The target was a bacterial CMP/dCMP-type deaminase domain-containing protein.

Target sequence: MEQKLFQAAKVFMESRYPTGWGGVAALATESGKILISVAPETGNDALSLCMEVGACLEAHKINEKITHSLCICRESEHSNILILTPCGICQERLSYWGGDVLVAVSTAENKLLFKPLRELMPYHWSIVNGVQL

Starting minibinder sequence: QNFYYKVIVERDGLLLTIYAFVYDKNGRFVDYSQLFFQRNSPLLQYHKMKARREMSALYRRLLRKQNGKYADELREVADTIRDKIIEVLENQ

Predicted structure:
């Protein structure tokens, strides 16, 4: 699944953003579907949303569990593809599907590496209700 | 030259707000970007990446509003604004 998810995100990013900065989120569901989304480009930061939001909303709409999340970007069509750890807001959004969600993380080697979401949020506030993420 | 721009920088405590406005040669408003940054952030390279991303997006919006016309000039406008934003970030 991990390589399939990366390839789907890469192909979409190259098509959607042929020049300049591009960024894409690709989420896998339990049934093996791949949901792809991008951030809105409104120009107004008060309206900013993470790349993952569209795919998260689609997963809710089709009532499917997310199992994997990957975010990639590149500075331009001449740049290497970078793997981005989800931001704190998107980590919280993904926690709806539990701490077993595998998320692609940034590494010094820029390798394709997935980690359980719970490893990114070891002190998630749900602990006060007796729930380990 | 068919387009003009204005960059406005506002500083309020830890908040840095940068506006980019684009006008046509008749002075009519075409489009804008409003960007928030943390002033004096240790994440300068991250802020520069955001500036590049947002100016790529501005270029795409401008080009769409012009029905694909003036692509080279609009790219140059967006790139010039990007470079001015990066200069502000480097001096803040």
């Amino acid at each position: 699944m991990e390589q399939k998810l990366f390839q789907a995100a890469k192909v979409f990013m190259e098509s959607r953003y042929p020049t300049g900065w591009g960024g894409v989120a690709a989420l896998a569901t339990e049934s093996g579907k791949i949901l792809i989304s991008v951030a809105p480009e409104t120009g107004n930061d008060a309206l900013s949303l993470c790349m993952e939001v569209g795919a998260c909303l689609e997963a809710h709409k089709i009532n499917e569990k997310i199992t994997h999340s990957l975010c990639i970007c590149r500075e331009s069509e001449h740049s290497n593809i970078l793997i981005l750890t989800p931001c704190g807001i998107c980590q919280e959004r993904l926690s709806y599907w539990g701490g077993d969600v595998l998320v692609a993380v940034s590494t010094a080697e820029n390798k394709l590496l997935f980690k359980p979401l719970r490893e990114l949020m070891p002190y998630h506030w749900s602990i006060v209700n007796g729930v380990q993420l | 030259q068919n387009f003009y721009y204005k960059v406005i920088v506002e500083r309020d405590g830890l908040l840095l707000t940068i506006y980019a406005f684009v006008y046509d040669k008749n002075g009519r408003f075409v489009d804008y970007s409003q960007l928030f940054f943390q002033r004096n952030s240790p994440l300068l390279q991250y802020h520069k990446m955001k500036a590049r991303r947002e100016m790529s997006a501005l270029y795409r919006r401008l080009l769409r509003k012009q029905n694909g016309k003036y692509a080279d000039e609009l790219r140059e406008v967006a790139d010039t604004i990007r470079d001015k934003i990066i200069e502000v970030l480097e001096n803040q």

Every structure and every effect on binding reported here came from computation, not from experiment.

Trial 1 combined Y32H and R61L, and the predicted result was, in short, far worse than the starting design, which remained the reference. The binder's Tyr32, on its third strand, had hydrogen bonded to target Asn44. Arg61, on its first helix, had bonded to the backbone of target Glu41 and rested against Thr42. Histidine is shorter than tyrosine and a leucine side chain cannot form hydrogen bonds, so either substitution could have loosened the hold on this target loop. The variant could not be placed reliably on the target, leaving the cause uncertain.

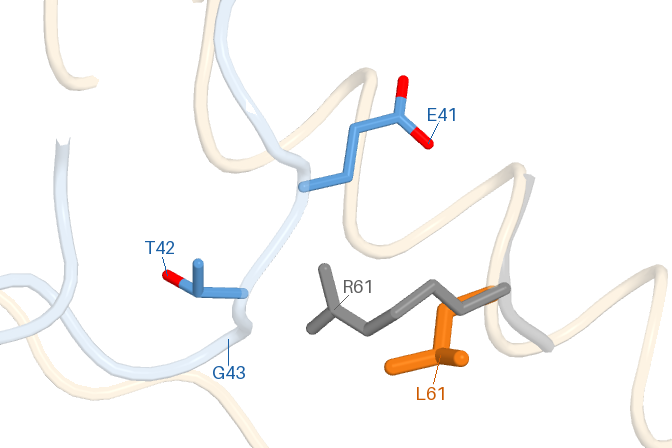
R61L near target Glu41, Thr42 and Gly43, with the old side chain in gray, the new one in orange and target residues in blue. Only one of the repeated predictions is pictured each time, with dashes for its possible hydrogen bonds; the discussion ignores those that don't recur across predictions.

In trial 2, Q34E and R53Y lowered predicted affinity from the baseline set by the reference, and were discarded. Glu34, on the third strand, kept the main-chain hydrogen bonds that glutamine had made with target Gly43 and Asp45. Tyr53, on the first helix, lay against target Trp21 as arginine had and added a bond to the backbone of Pro40, but the binder's Tyr32 lost its bond to Asn44. Both substitutions made the binder more negative, which plausibly suited this acidic surface poorly.

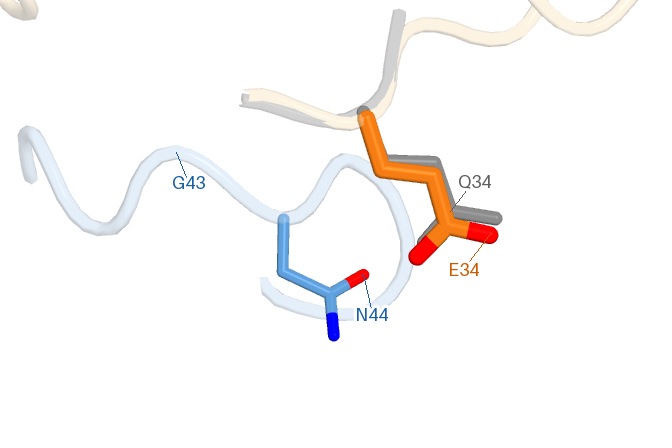
Q34E beside target Gly43 and Asn44.

The Q34L and L35M substitutions of trial 3 seemed to do little to predicted binding, and the reference stood. Leu34 preserved the backbone pairing and added side-chain contact with target Asn44. Its strand neighbor Met35, like the leucine before it, only grazed target Asp45. Main-chain bonds can survive very different side chains, and extra nonpolar contact with Asn44 brought no evident benefit in this pair.

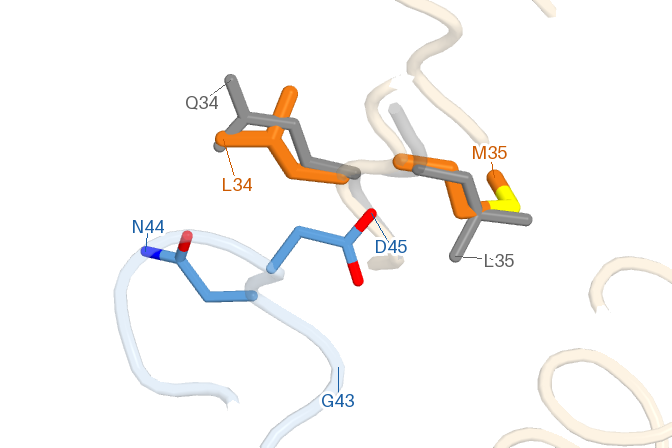
Q34L and L35M with target Gly43, Asn44 and Asp45.

Trial 4 introduced Q34R and V77T, and the takeaway was that predicted binding improved. This design became the reference. Arg34 kept the backbone pairing and leaned on target Asn44, while binder position 77, on the second helix, had no lasting contact with the target as either valine or threonine. Because leucine had also reached Asn44 without a gain, positive charge near target Asp45 was a reasonable explanation. No salt bridge from Arg34 was seen, however, and a contribution from Thr77 could not be excluded.

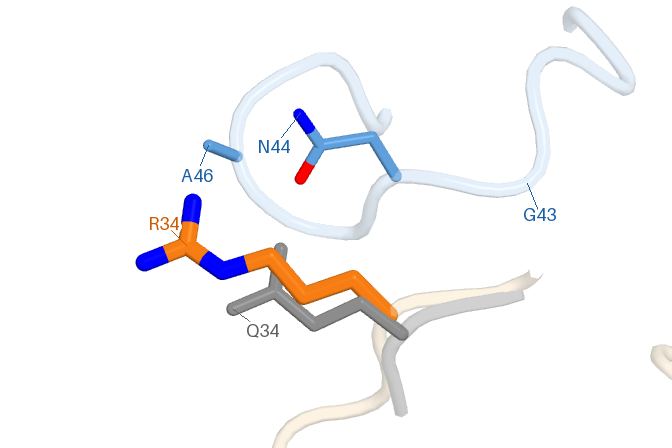
Q34R with target Gly43, Asn44 and Ala46.

Relative to the new reference, K50L and R61S in trial 5 greatly weakened the predicted association and were dropped. Lys50, on the binder's first helix, had formed a salt bridge with target Asp45, and Arg61 had engaged Glu41 and Thr42. Neither leucine nor the short serine could supply a positive charge. No dependable model of the complex emerged, as in trial 1, which had also replaced Arg61. The repetition suggested that this arginine mattered, although it was never changed alone.

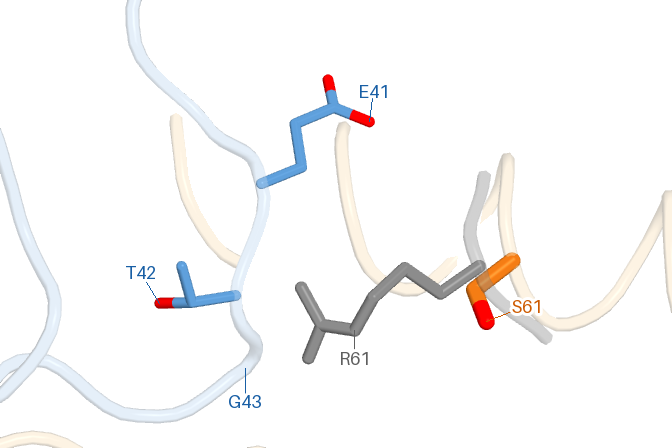
R61S near target Glu41, Thr42 and Gly43.

Predicted affinity increased following E54F and D79E in trial 6, and both were carried into a new reference. Glu54, on the binder's first helix, had held a negative charge close to target Asp45. Phenylalanine removed that likely repulsion and settled against the aspartate. Position 79, on the second helix, stayed clear of the target, so E54F was the likelier contributor, though the pair was not separated. Elsewhere, the binder's Arg60 gained a hydrogen bond to the backbone of target Thr19, while Arg61 lost contact with Thr42.

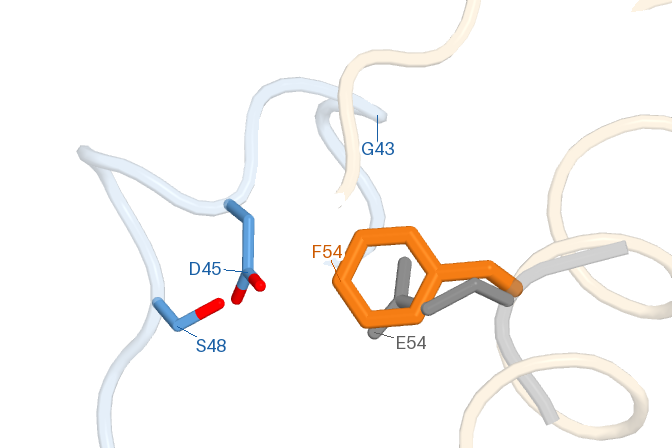
E54F among target Gly43, Asp45 and Ser48.

For F36I and R53Q in trial 7, the prediction came down to one word, neutral, and neither was kept. Ile36, on the third strand, reproduced phenylalanine's backbone bond to target Asp45 and its contacts with Asp45 and Ala46. Gln53 still lay against target Trp21, and the binder's Arg34 gained a hydrogen bond to Asn44. Apparently position 36 did not require an aromatic ring, nor position 53 a charge, when the replacements covered the same surfaces.

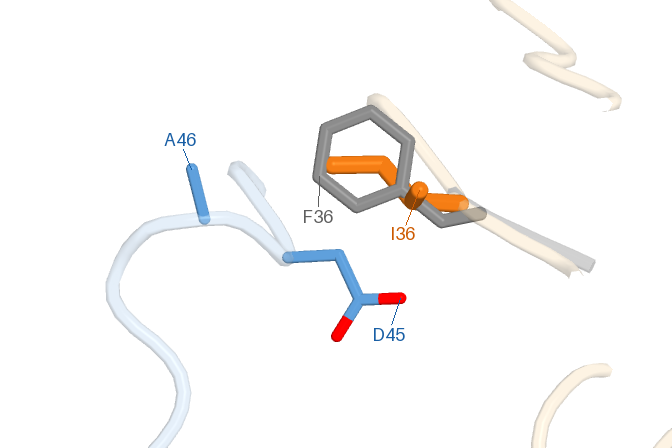
F36I against target Asp45 and Ala46.

With the reference as baseline, R34E and S56L in trial 8 sharply lowered predicted affinity and were set aside. Glu34 retained the backbone pairing but lost arginine's contact with target Asn44 and reversed the charge near Asp45. Ser56, on the first helix, had hydrogen bonded to the backbone of target Trp21. Leucine touched Gly20 and Trp21 but had no hydroxyl for that bond. Either loss could have been costly, and new interactions, including a Tyr32 bond to target Asn44 and an Arg64 salt bridge to target Glu41, did not compensate.

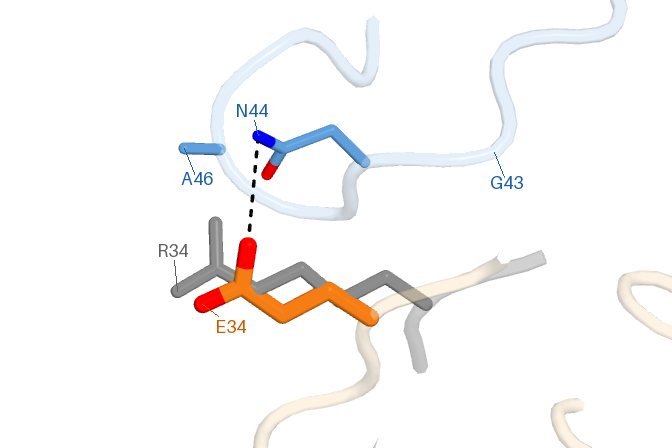
R34E with target Gly43, Asn44 and Ala46.

The R34D and R52Y substitutions of trial 9 appeared to hurt predicted binding, so the reference was retained. Asp34 kept arginine's contacts and added a bond to the backbone of target Asp45, but again brought an acid close to an acid. On the first helix, Tyr52 could only rest against target Glu75, with which arginine had formed a salt bridge. The loss of positive charge probably outweighed gains elsewhere, where the binder's Met49 reached target Cys73 and its Arg75 paired with target Glu77.

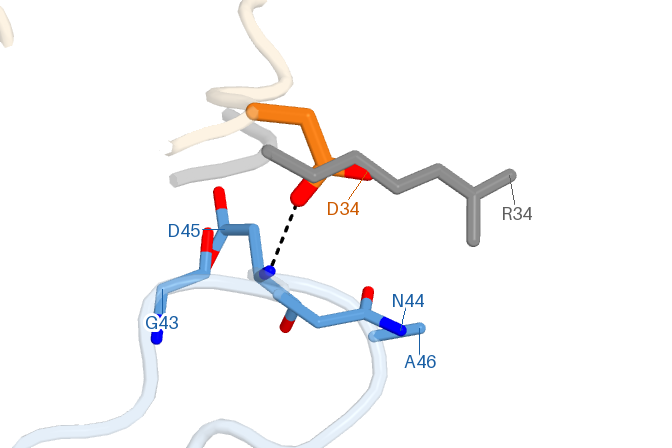
R34D with target Gly43, Asn44, Asp45 and Ala46.

The upshot of R53P and S56A in trial 10 was that predicted binding deteriorated severely, and the pair was rejected. Pro53 still touched target Trp21, but proline lacks the amide hydrogen that sustains a helix and may have strained this one. Ala56 lost serine's bond to the Trp21 backbone and scarcely reached the residue. New links from the binder's Arg61 and Arg64 to target Thr42 and Glu41, respectively, did not rescue the design. Together with trial 8, this pointed to a role for the Ser56 hydroxyl without isolating it.

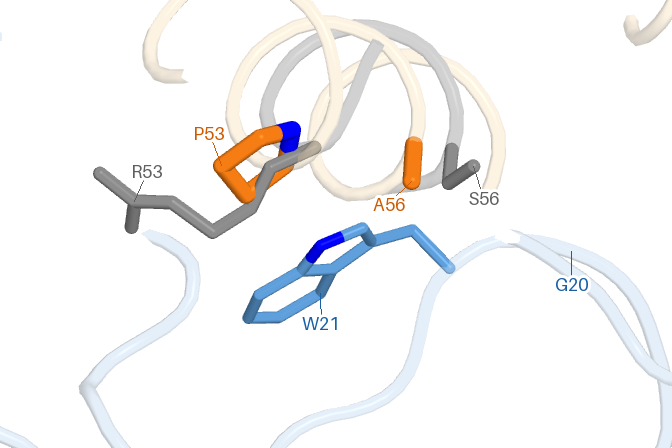
S56A and R53P beside target Gly20 and Trp21.

Compared with the reference, M49R and F54P in trial 11 weakened the modelled association and were not adopted. Met49, on the first helix, had lain against target Glu75, whereas arginine merely brushed it despite the complementary charge. Pro54 gave up phenylalanine's contact with target Asp45 and may also have disturbed the helix. The binder's Arg34 gained a bond to Asn44, but the two lost contacts seemed to count for more.

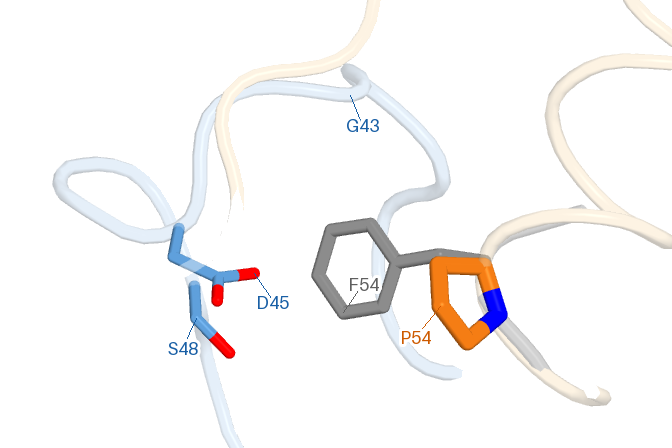
F54P near target Gly43, Asp45 and Ser48.

Computed affinity rose after L35I and R52K in trial 12, and this design became the reference. Lys52 preserved the salt bridge to target Glu75 and also nestled against that residue, combining charge pairing with close contact. Ile35 remained at the fringe of target Asp45, though its branched side chain may have favored the strand conformation. The binder's Arg34 also bonded to Asn44, but that bond had appeared in trials 7 and 11 without an overall gain. The improvement could not be assigned to either substitution alone.

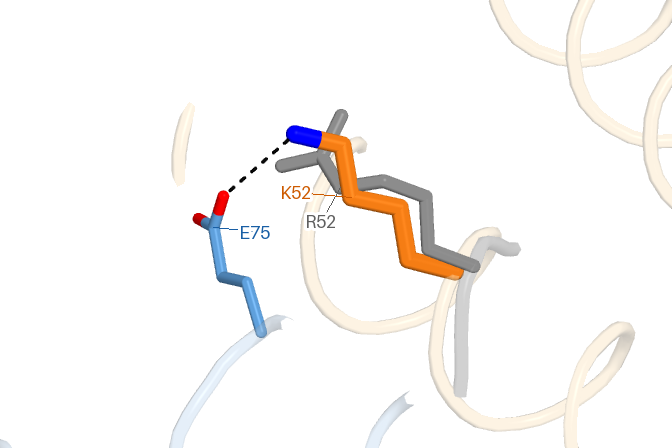
R52K beside target Glu75.

Trial 13 made R75K and A78V, and the predicted effect was best described as neutral, leaving the reference in place. Both positions lay on the binder's second helix, and neither engaged the target consistently before or after substitution. Keeping a positive charge at one and slightly enlarging a nonpolar side chain at the other appeared to leave the interface undisturbed.

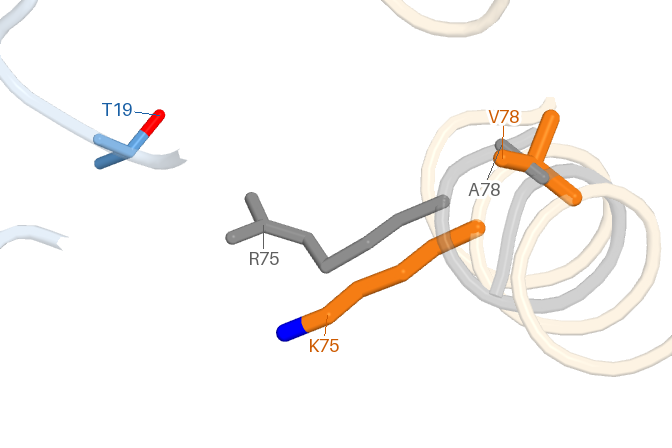
R75K and A78V, shown with target Thr19.

Against the same baseline, R34N and K50R in trial 14 reduced predicted affinity and were discarded. Asn34 maintained arginine's contacts and added a bond to the backbone of target Asp45, while Arg50 kept the salt bridge to Asp45. The binder's Tyr32 lost contact with target Asn44, but otherwise the contacts offered little explanation. Loss of the positive charge at position 34 would fit the earlier trials, although a poorer fit of the bulkier Arg50 was also possible.

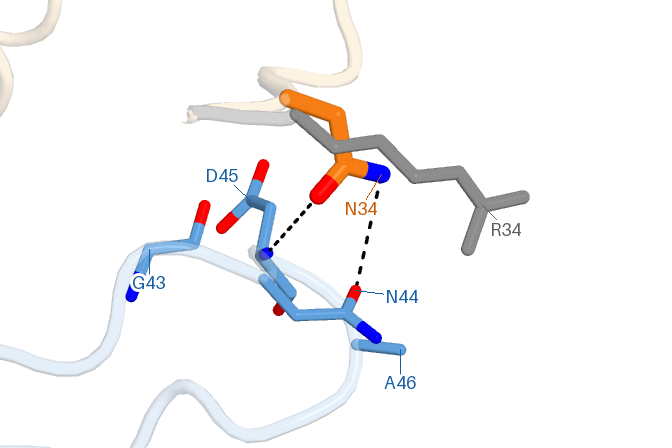
R34N with target Gly43, Asn44, Asp45 and Ala46.

In trial 15, K50E and R53Y seemed to harm predicted binding greatly, and neither was carried forward. Glu50 abandoned the salt bridge to target Asp45 and no longer engaged the target, as might be expected from charge repulsion. Tyr53 again touched target Trp21 and bonded to the Pro40 backbone. The binder's Tyr32 and Met49 lost their contacts with target Asn44 and Glu75, although its Arg64 paired with Glu41. The charge reversal was the more obvious liability, but tyrosine had also accompanied a decline in trial 2.

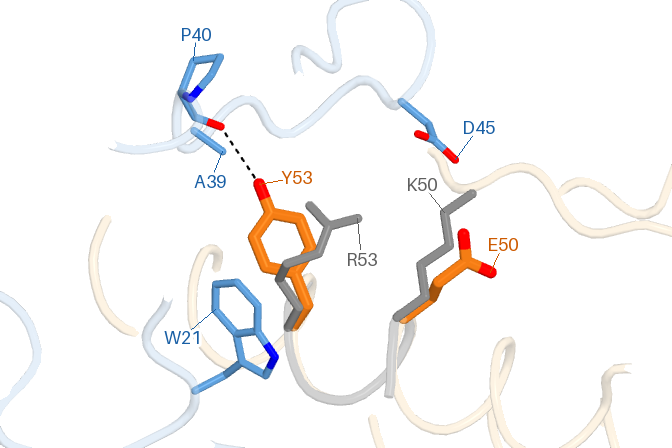
R53Y and K50E with target Trp21, Ala39, Pro40 and Asp45.

Predicted affinity fell steeply following R53N and R60Q in trial 16, and the reference was unchanged. Asn53 lost contact with target Trp21, perhaps because it was shorter than the glutamine tolerated earlier. Arg60, on the first helix, had lain against target Tyr17, bonded to the backbones of Thr19 and Trp21, and formed a salt bridge with Glu41. Glutamine only skimmed Thr19 and Gly20. The binder's Tyr32 and Ala57 also lost contact with target Asn44 and Glu41. Neither the removal of a positive charge near target Arg16 nor a new salt bridge from binder Arg64 to Glu41 appeared to offset these losses.

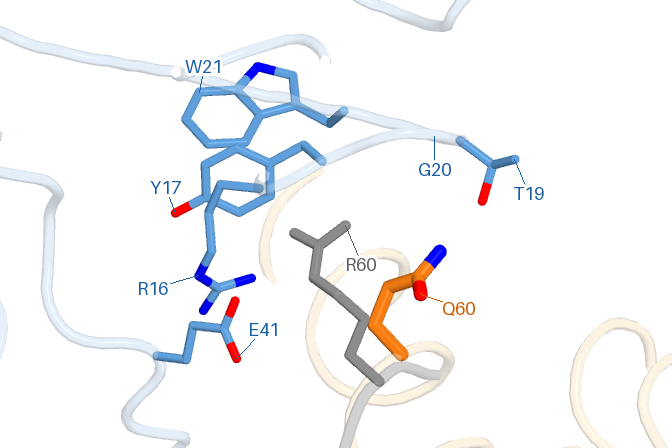
R60Q with target Arg16, Tyr17, Thr19, Gly20, Trp21 and Glu41.

The best design overall was that of trial 12, which carried Q34R, L35I, R52K, E54F, V77T and D79E. It was predicted to bind far better than the starting design, and its interface was modelled with confidence.

Final sequence: QNFYYKVIVERDGLLLTIYAFVYDKNGRFVDYSRIFFQRNSPLLQYHKMKAKRFMSALYRRLLRKQNGKYADELRETAETIRDKIIEVLENQ

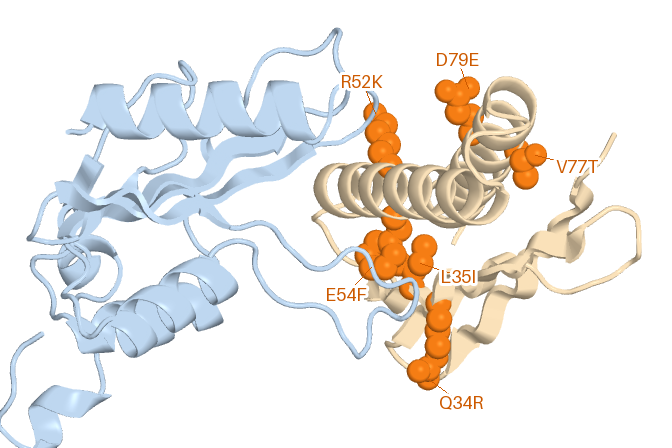
The whole final complex, with the target in pale blue, the binder in pale orange and the side chains that differ from the start as orange spheres.

Although substitutions were always tested in pairs, the predictions favored a consistent kind of binder, with a strand and a helix presenting positive charge and close-fitting side chains to the target's acidic loops. The strand paired its backbone with target Gly43 and Asp45, and did best with Tyr32 and Arg34 against Asn44 and a sizeable hydrophobic residue, phenylalanine or isoleucine, at position 36. On the helix, the predictions favored Lys50 and an uncharged Phe54 at target Asp45, and Met49 and Lys52 at target Glu75. Target Trp21 was best served by arginine or glutamine at position 53 and the small hydroxyl side chain of Ser56, and the region around target Glu41 by Ala57, Arg60 and Arg61. The features to avoid were acids at binder positions 34, 50 and 54, prolines in the contact helix, and loss of the Ser56 hydroxyl or of the arginines at 60 and 61. Added hydrogen bonds alone were a poor guide to predicted improvement when charge complementarity was sacrificed.